Nanobody mutations at a mixed nonpolar and acidic site on a phage tail protein

A surface that mixes nonpolar side chains with carboxylates poses a chemical problem: a binder must cover the greasy patches without stripping water from charges that it cannot pair. The target here, a phage tail protein from Pseudomonas, presents such a surface across strands, helices and loops. The binder is a 125-residue nanobody. All structures and binding effects described are computed, and none is an experimental observation.

Target sequence: MSNVLNARNPYWSSQARATIELMVVFEGLEETHGELPFTASPHDPEPHGVELYERALAGEFGPVQDTPIELVRVQVMCARGDRSAAATARIDELVNQYEELQDAVSLDMATDDQRKALPAVRAEIDAYRLYRVQLGQLDTKPGYPLDFEWPTPPANPFVYEPPEPEAPAQDVSDDDQQST

Starting nanobody sequence: QVQLQESGGGLVQPGGSLRLSCAASGLDLFFRPNGWFRQAPGKEREFVAMIYLLPEYTDYADSVKGRFTISRDNGKNTVYLQMDSLKPEDTAVYYCAAGGGGFRGPFTSDDIDSWGQGTQVTVSS

Folding the sequences together gives this model.
């Protein structure tokens, strides 16, 4: 939109290093808004956004700094929260299954399959409870929050991917079938 | 599915306080500007407050500056609006709102990708 009159203090939005955060003064907004934050992206639908990203990457505003540790910590805390909530949801589901199986056993009505399932369901509950405890202890791990080993969930392996801003949706509506 | 779920609205006397919450699912509020708009009967939806975390930046409508405070809960994907010294003119439906990825200029209703369903705030004497 507006030309950039000045920019300063570039840093990566996250450890994914996909976008750059800046403080920017826009032409025509300097009196009313002064300095505003701006997320520079190589995929910005506006040409000036892509240009700003390239200028920042080239070092025009100083070297692009690492993501501030305070922001990394918040990003890790959000990811931990999401995974803990998912573990809690699975534990609740398994506890309900376990209670149903226990009822059948207590009433002397359990099938052979139901009796066989009890220890497997309990083991899965215990594994998810351990995982959730480990998620609550990330701050004890060597290298936390910058570079540390995430606990593995009982199901599929997990690799932490630092979050990144979504691409702006507007670009698709205008023209751009060739941008991919 | 993207959802923004507001809570905390209600009836309050002038000078009172309320705290609105907005829990997000299906999107991460950390990388997008988000905040609150409000709409009184017969009026257009108007900006109230916004927060952005990269870098940390907040903005408020002039009519609420000094009385309202926007904040977030680290790790809960939730934004809050603390409303103090409430006035009858604050009566409105308050909407949680989230923009697109990244901060790209002054935050307006045209920039909103996701809206909550709204929560009623009524300030009556």
């Amino acid at each position: 939109m507006s030309n950039v009159l000045n920019a300063r203090n570039p840093y990566w939005s996250s450890q994914a290093r996909a976008t750059i955060e800046l403080m920017v003064v826009f032409e025509g907004l300097e009196e009313t808004h002064g300095e505003l934050p701006f997320t520079a992206s190589p995929h910005d639908p506006e040409p000036h956004g892509v240009e700003l990203y390239e200028r920042a990457l080239a070092g025009e505003f100083g070297p692009v700094q690492d993501t501030p540790i305070e922001l990394v910590r918040v990003q890790v805390m959000c990811a931990r929260g999401d995974r803990s909530a998912a573990a809690t949801a699975r534990i609740d589901e398994l506890v309900n299954q376990y209670e149903e199986l226990q009822d059948a056993v207590s009433l002397d009505m359990a099938t052979d399959d139901q009796r066989k399932a009890l220890p497997a369901v309990r083991a899965e509950i215990d594994a998810y409870r351990l995982y959730r405890v480990q998620l609550g202890q990330l701050d004890t791990k060597p290298g936390y929050p910058l570079d540390f080993e995430w606990p593995t969930p009982p199901a599929n392996p997990f690799v932490y991917e630092p979050p990144e801003p979504e691409a702006p949706a507007q670009d698709v509506s205008d023209d751009d079938q060739q941008s991919t | 599915q993207v959802q923004l779920q507001e809570s905390g609205g209600g009836l309050v006397q002038p000078g009172g306080s309320l705290r609105l919450s907005c829990a997000a699912s299906g999107l991460d509020l950390f990388f997008r500007p988000n905040g609150w708009f409000r709409q009184a009967p017969g009026k257009e939806r108007e900006f109230v407050a916004m927060i952005y975390l990269l870098p940390e930046y907040t903005d408020y409508a002039d009519s609420v500056k000094g009385r309202f405070t926007i904040s977030r809960d680290n790790g809960k994907n939730t934004v809050y609006l603390q409303m103090d010294s409430l006035k009858p003119e604050d009566t409105a439906v308050y909407y949680c709102a989230a923009g697109g990825g990244g901060f790209r200029g002054p935050f307006t209703s045209d920039d909103i990708d996701s809206w909550g369903q709204g929560t009623q705030v009524t300030v009556s004497s």

Numbering is sequential along each chain, not by an antibody scheme, and all mutations are in the binder. At the start, which is the first running best, CDR1 residue F30 rests on target helix residues L71 and V74. In CDR2, Y52 hydrogen-bonds to target E21, while L54, P55 and Y57 make nonpolar contacts. In CDR3, F103 pairs its backbone with target strand residue T39, R104 forms a salt bridge with target D44, and P106 lies against target H33 and L36.

Incorporating P55F in CDR2 and G101P in CDR3 is predicted to boost affinity. The pose shifts, and F55 keeps the proline's contacts with target M23 and P37 while also reaching Y11, E21 and L22. P101 meets target E166, where glycine had no steady partner. The larger ring plausibly buries more surface and proline may stiffen CDR3, although their contributions cannot be separated. This variant becomes the running best.

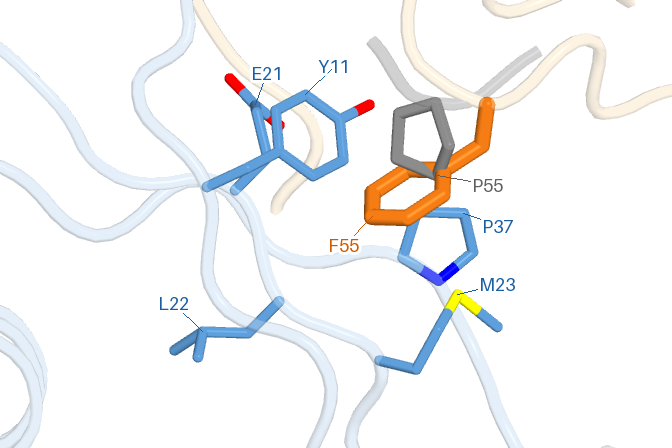
P55F beside target Y11, E21, L22, M23 and P37, with the old side chain gray, the new one orange and target residues blue. Throughout, dashed lines are the polar contacts of just the one model drawn; only those that persist from model to model count as bonds in the text.

For the R32L (CDR1) and L54Y (CDR2) variant, binding probably deteriorates sharply. No reliable pose emerges. Leucine cannot keep the salt bridge from R32 to target E166. Tyrosine brings bulk and a hydroxyl where L54 lay against target E21 and L71 and hydrogen-bonded to Y11 through the backbone. Either change could be responsible.

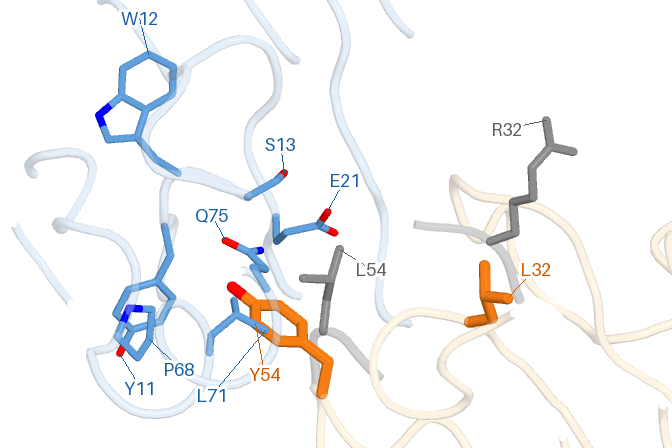
L54Y and R32L, with target Y11, S13, E21 and L71.

Under P101I and G102N, both in CDR3, predicted binding is far worse. P101 had rested on target E166 and G102 only grazed T39, and the variant has no dependable placement. Such light contacts explain little, but replacing both proline and glycine may disturb the loop's shape.

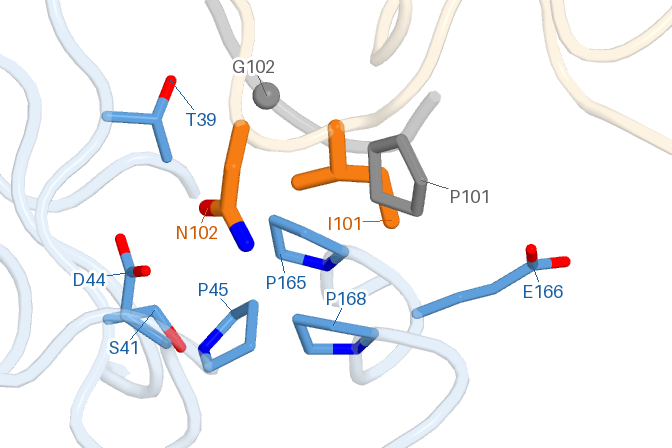
P101I and G102N overlaid on the earlier pose, with target T39, D44 and E166.

Incorporating F30M in CDR1 and Y52S in CDR2 is expected to reduce affinity greatly. The complex cannot be modelled with confidence. F30 had covered target L71, V74 and Q75, while Y52 hydrogen-bonded to E21 and T39 and lay against P37. Methionine remains nonpolar, but serine is probably too short to span the tyrosine's partners.

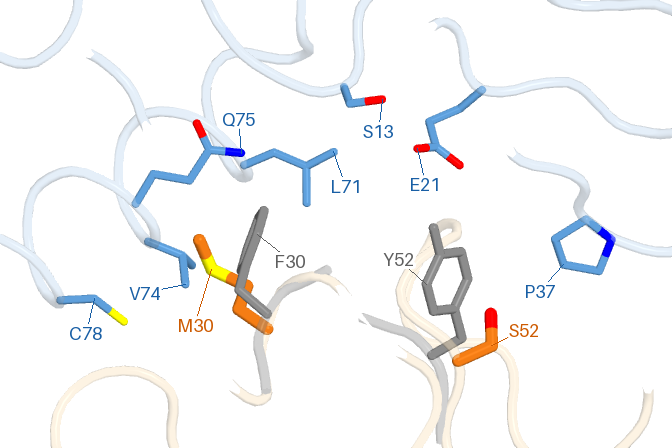
Y52S and F30M overlaid on the earlier pose, with target E21, P37, L71 and V74.

For the L54P and Y57E variant, both in CDR2, binding probably deteriorates. The nanobody adopts a different pose. Position 54 leaves target Y11, E21 and L71 for R83 and W150, and position 57 leaves L36 and P37 for A16. Proline restricts the backbone and glutamate is a poor match for a nonpolar patch, so either may disfavor the former arrangement.

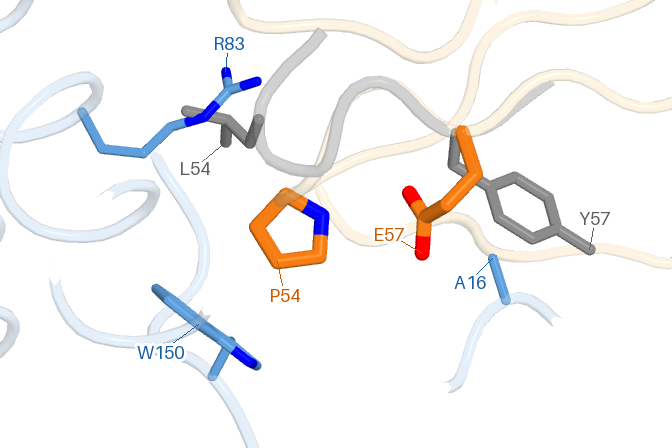
L54P and Y57E near target A16, R83 and W150, with the old binder overlaid on the new pose.

Under F55S in CDR2 and F103D in CDR3, modelled binding is much worse. No credible pose remains. Both rings had touched target P37, and F55 also covered the patch around Y11 and M23. Small polar groups cannot replace that surface, and aspartate adds negative charge near an already acidic region.

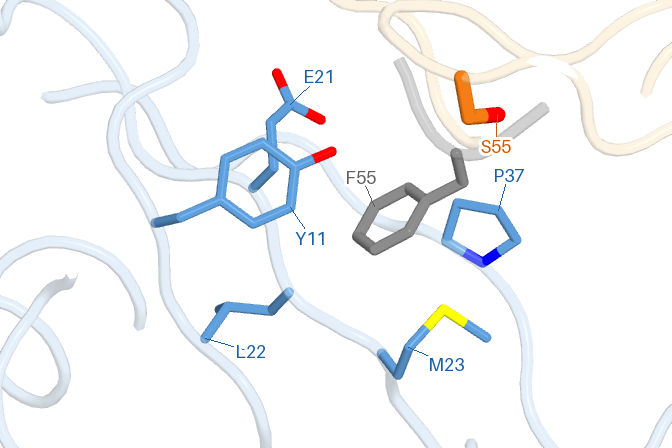
F55S overlaid on the earlier pose, with target Y11, E21, L22, M23 and P37.

Incorporating G102I and P106V in CDR3 is predicted to reduce affinity. I102 reaches beyond glycine's light touch on target T39 to S41, D44 and P168, and binder R104 and G105 also gain contacts. However, V106 loses the proline's hold on target L29, H33 and L36, and binder Y52 leaves target P37. The new contacts apparently do not repay these losses.

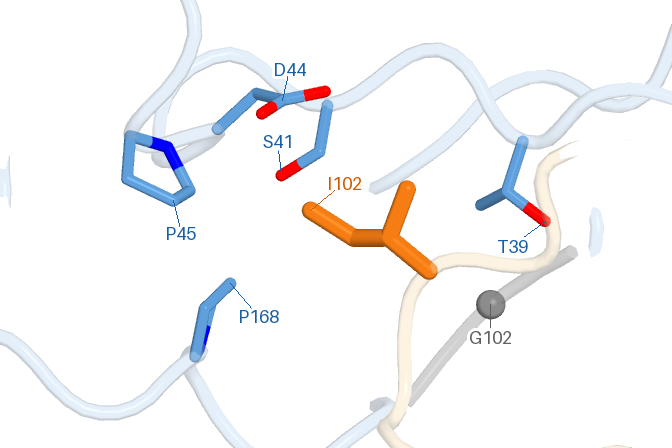
G102I with target T39, S41, D44, P45 and P168.

For the D28S (CDR1) and L54F (CDR2) variant, binding probably improves greatly. F54 retains contact with target E21 and L71 and now lies against Y11 and S13, although the backbone hydrogen bond to Y11 is no longer made from this position. D28 only brushed target P163, and S28 has no steady partner. The ring's broader coverage is a plausible cause, but removing a negative charge near an acidic target may also help. This variant becomes the running best.

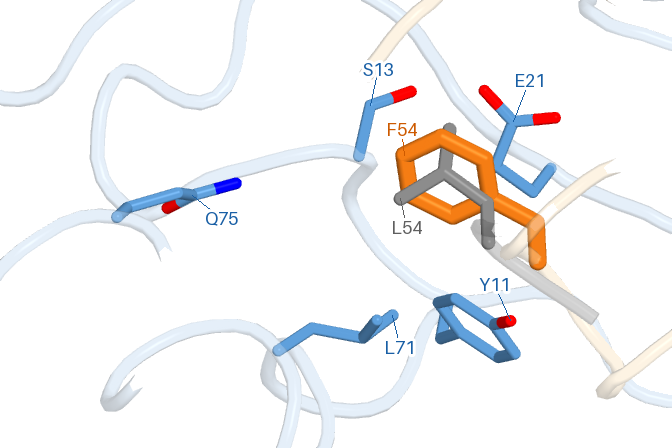
L54F with target Y11, S13, E21, L71 and Q75.

Under F54S in CDR2 and G105Y in CDR3, predicted binding is worse. S54 hydrogen-bonds to target Y11 and E21 but gives up S13 and L71. Whereas glycine only skimmed target F26, Y105 lies against L29, H33 and L36 and hydrogen-bonds to H33. These gains suggest that added contacts need not compensate for a lost ring, although the tyrosine may carry its own cost.

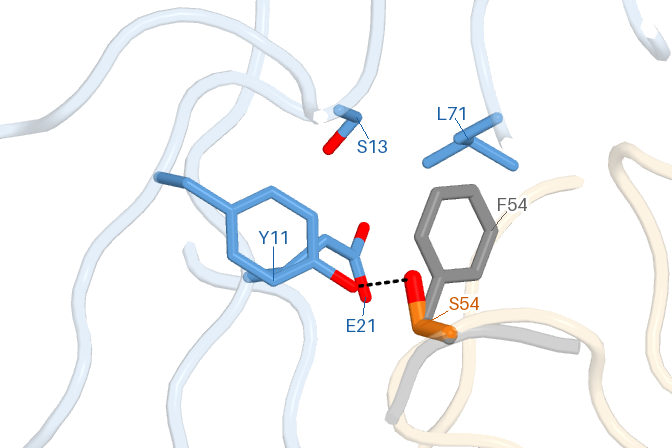
F54S with target Y11, S13, E21 and L71.

Incorporating L53W in CDR2 and R104W in CDR3 is expected to reduce affinity severely. The variant finds no reliable pose. L53 was marginal to target L71, whereas R104 lay along F38 and P45 and paired with D44. Tryptophan cannot supply that salt bridge, and either bulky ring may be hard to accommodate.

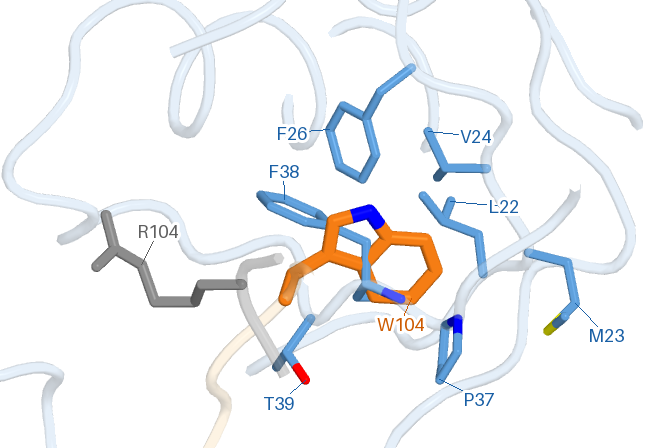
R104W overlaid on the earlier pose, with target F26, P37, F38 and T39.

For the F103L and R104G variant, both in CDR3, binding probably deteriorates sharply. Its placement is again uncertain. Leucine could in principle keep the backbone pairing with target T39, but offers P37 less surface. Glycine removes both the salt bridge to target D44 and the chain that rested on F38 and P45.

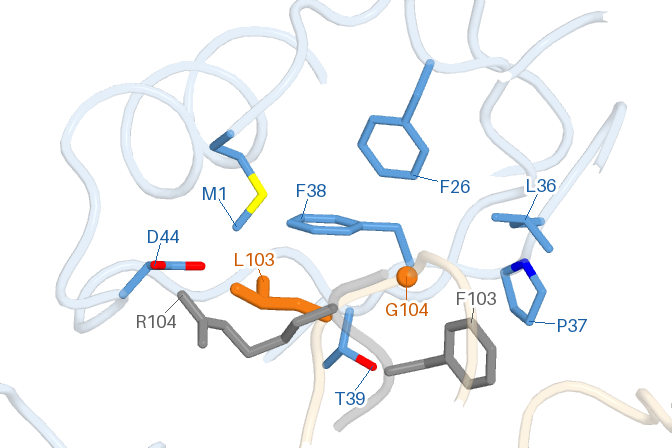
F103L and R104G overlaid on the earlier pose, with target P37, F38, T39 and D44.

Under F103W and G105W in CDR3, modelled binding is far worse. No trustworthy pose results. F103 had fitted against target P37 and T39, and G105 only just reached F26. Two tryptophans may crowd the short segment that pairs with the target strand, so aromatic character alone seems insufficient.

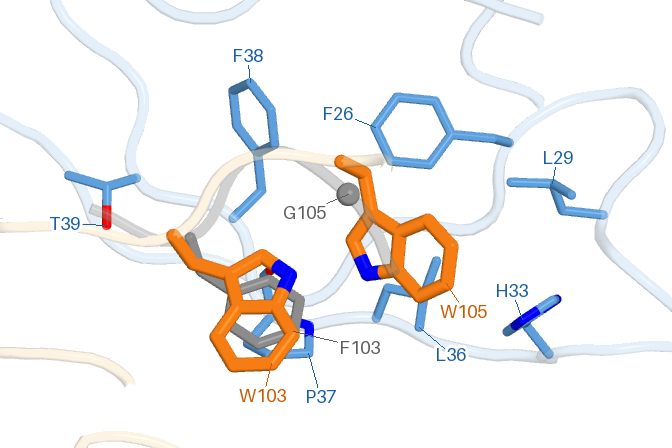
F103W and G105W with target F26, H33, L36, P37 and T39.

Incorporating Y52F in CDR2 and G102E in CDR3 is predicted to reduce affinity greatly. F52 still touches target P37 but, lacking the hydroxyl, loses the hydrogen bonds to E21 and T39. E102 puts a carboxylate near target D44, where glycine had only grazed T39. The pose shifts and binder F30, F31 and F54 shed contacts. Lost hydrogen bonding and charge repulsion may both contribute.

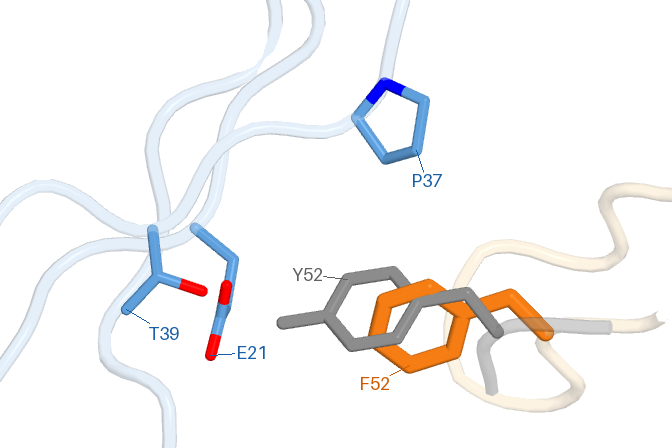
Y52F with target E21, P37 and T39.

For the R32K (CDR1) and F54I (CDR2) variant, binding probably deteriorates. Lysine keeps the positive charge but scarcely reaches target E166, and the salt bridge disappears. I54 contacts target Y11 and E21, with a backbone hydrogen bond to Y11, but loses S13 and L71. Even with binder L27 gaining target C78 and P163, these conservative replacements seem to lack the necessary reach.

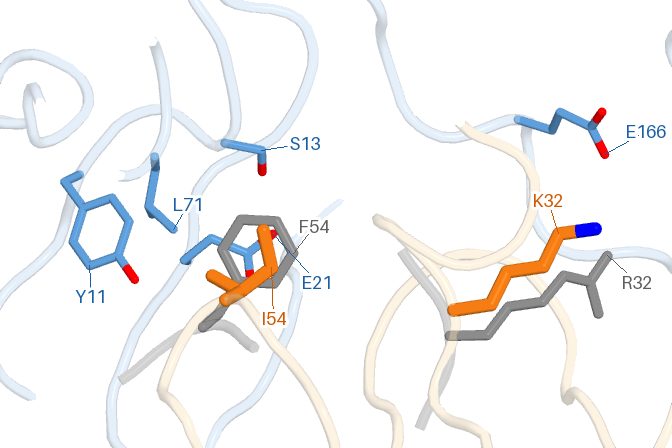
F54I and R32K with target Y11, S13, E21, L71 and E166.

Under F30N in CDR1 and P101A in CDR3, predicted binding is essentially unaffected. N30 only brushes target V74, Q75 and C78, where phenylalanine had covered L71, V74 and Q75, and A101 loosens the contact with target E166. Binder L53 settles on target L71, which may compensate. Neither original side chain appears indispensable, but the running best stays as it is.

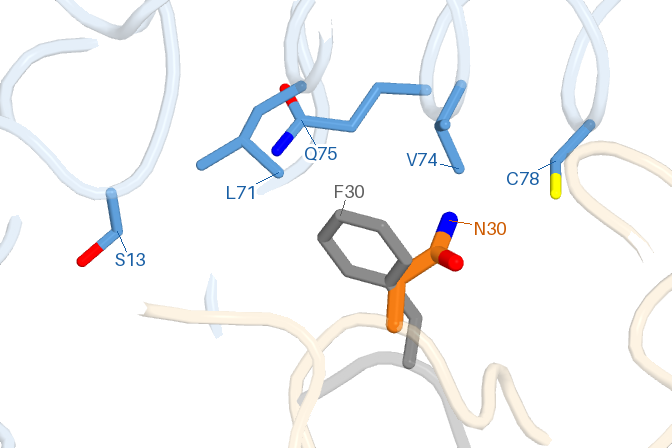
F30N with target L71, V74, Q75 and C78.

Incorporating F55S in CDR2 and F103S in CDR3 is expected to reduce affinity severely. No convincing pose is found. In the running best, F55 covers target Y11, E21, L22 and M23 and hydrogen-bonds to Y11 through the backbone, while F103 rests on P37. The outcome resembles that of F55S with F103D, suggesting that losing the rings is damaging even without an added charge.

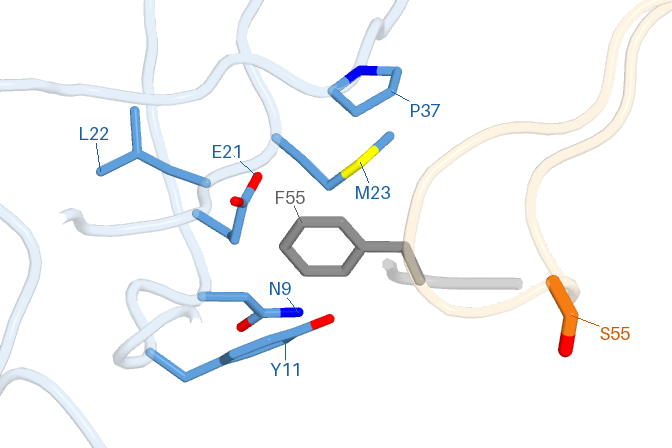
F55S overlaid on the earlier pose, with target Y11, E21, L22 and M23.

For the F31E (CDR1) and Y52R (CDR2) variant, binding probably deteriorates. F31 had joined two target loops, touching S13, S14 and P163 through P165, whereas E31 hydrogen-bonds to target Q75 instead. R52 forms a salt bridge with target E21 and keeps the hydrogen bond to T39, but leaves P37. The new polar interactions apparently fall short of what the rings provided.

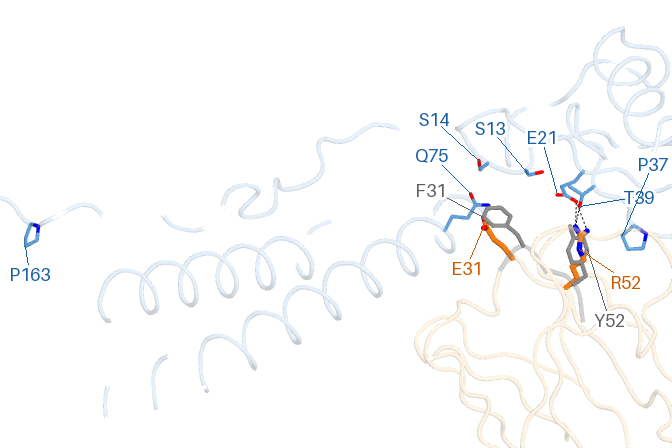
Y52R and F31E with target S13, E21, P37, T39, Q75 and P163.

Under F54K and F55V in CDR2, modelled binding is much worse. K54 keeps target S13 and L71 and forms a salt bridge with E21, but loses Y11. V55 touches only target P37, abandoning the patch from Y11 to M23. The pose shifts and binder Y52 loses its hydrogen bond to target E21. Here too, a new salt bridge does not appear to offset lost aromatic packing.

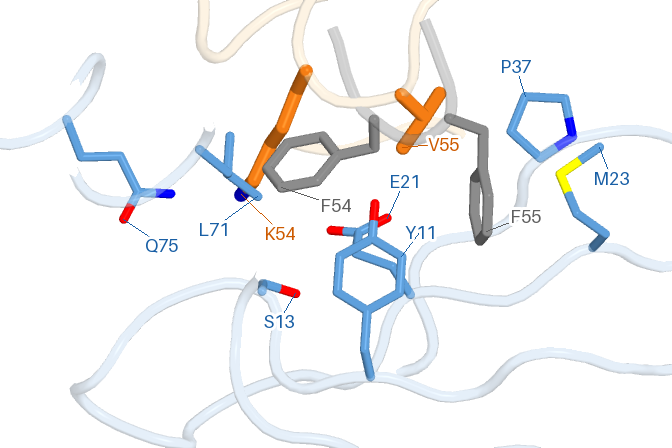
F54K and F55V with target Y11, S13, E21, M23, P37 and L71.

The overall best design carries D28S, L54F, P55F and G101P. It is predicted to bind far better than the start, and its interface is modelled with confidence.

Final nanobody sequence: QVQLQESGGGLVQPGGSLRLSCAASGLSLFFRPNGWFRQAPGKEREFVAMIYLFFEYTDYADSVKGRFTISRDNGKNTVYLQMDSLKPEDTAVYYCAAGGPGFRGPFTSDDIDSWGQGTQVTVSS

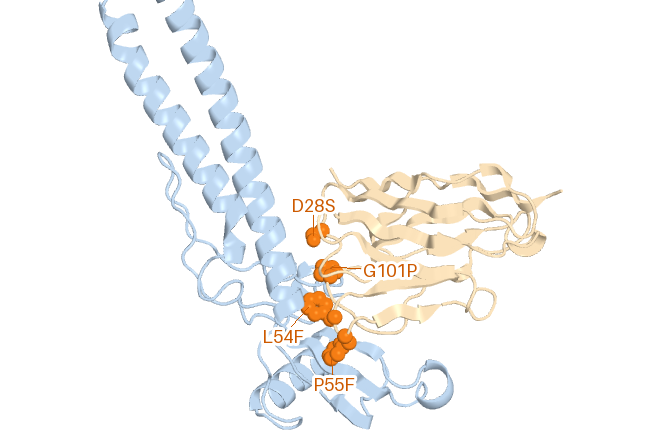
The final complex, with the target pale blue, the binder pale orange and side chains that differ from the start as orange spheres.

Because mutations come in pairs, preferences at individual positions remain inferences. The predictions favor phenylalanines at binder positions 54 and 55, covering target Y11, S13, E21 through M23, and L71, with Y52 alongside to hydrogen-bond to target E21 and T39. In CDR3 they favor F103 against target P37 and T39, a small residue at 102, and P106 against target L29, H33 and L36. Arginines at binder positions 32 and 104 suit target E166 and D44, while F31 and Y57 supply further ring contacts. Binder positions 30 and 101 appear more tolerant, though not of every combination.

The predictions disfavor acidic residues near the target's carboxylates, tryptophans at binder positions 103 to 105, and trading the CDR2 rings for small or charged side chains, even when new hydrogen bonds or salt bridges result.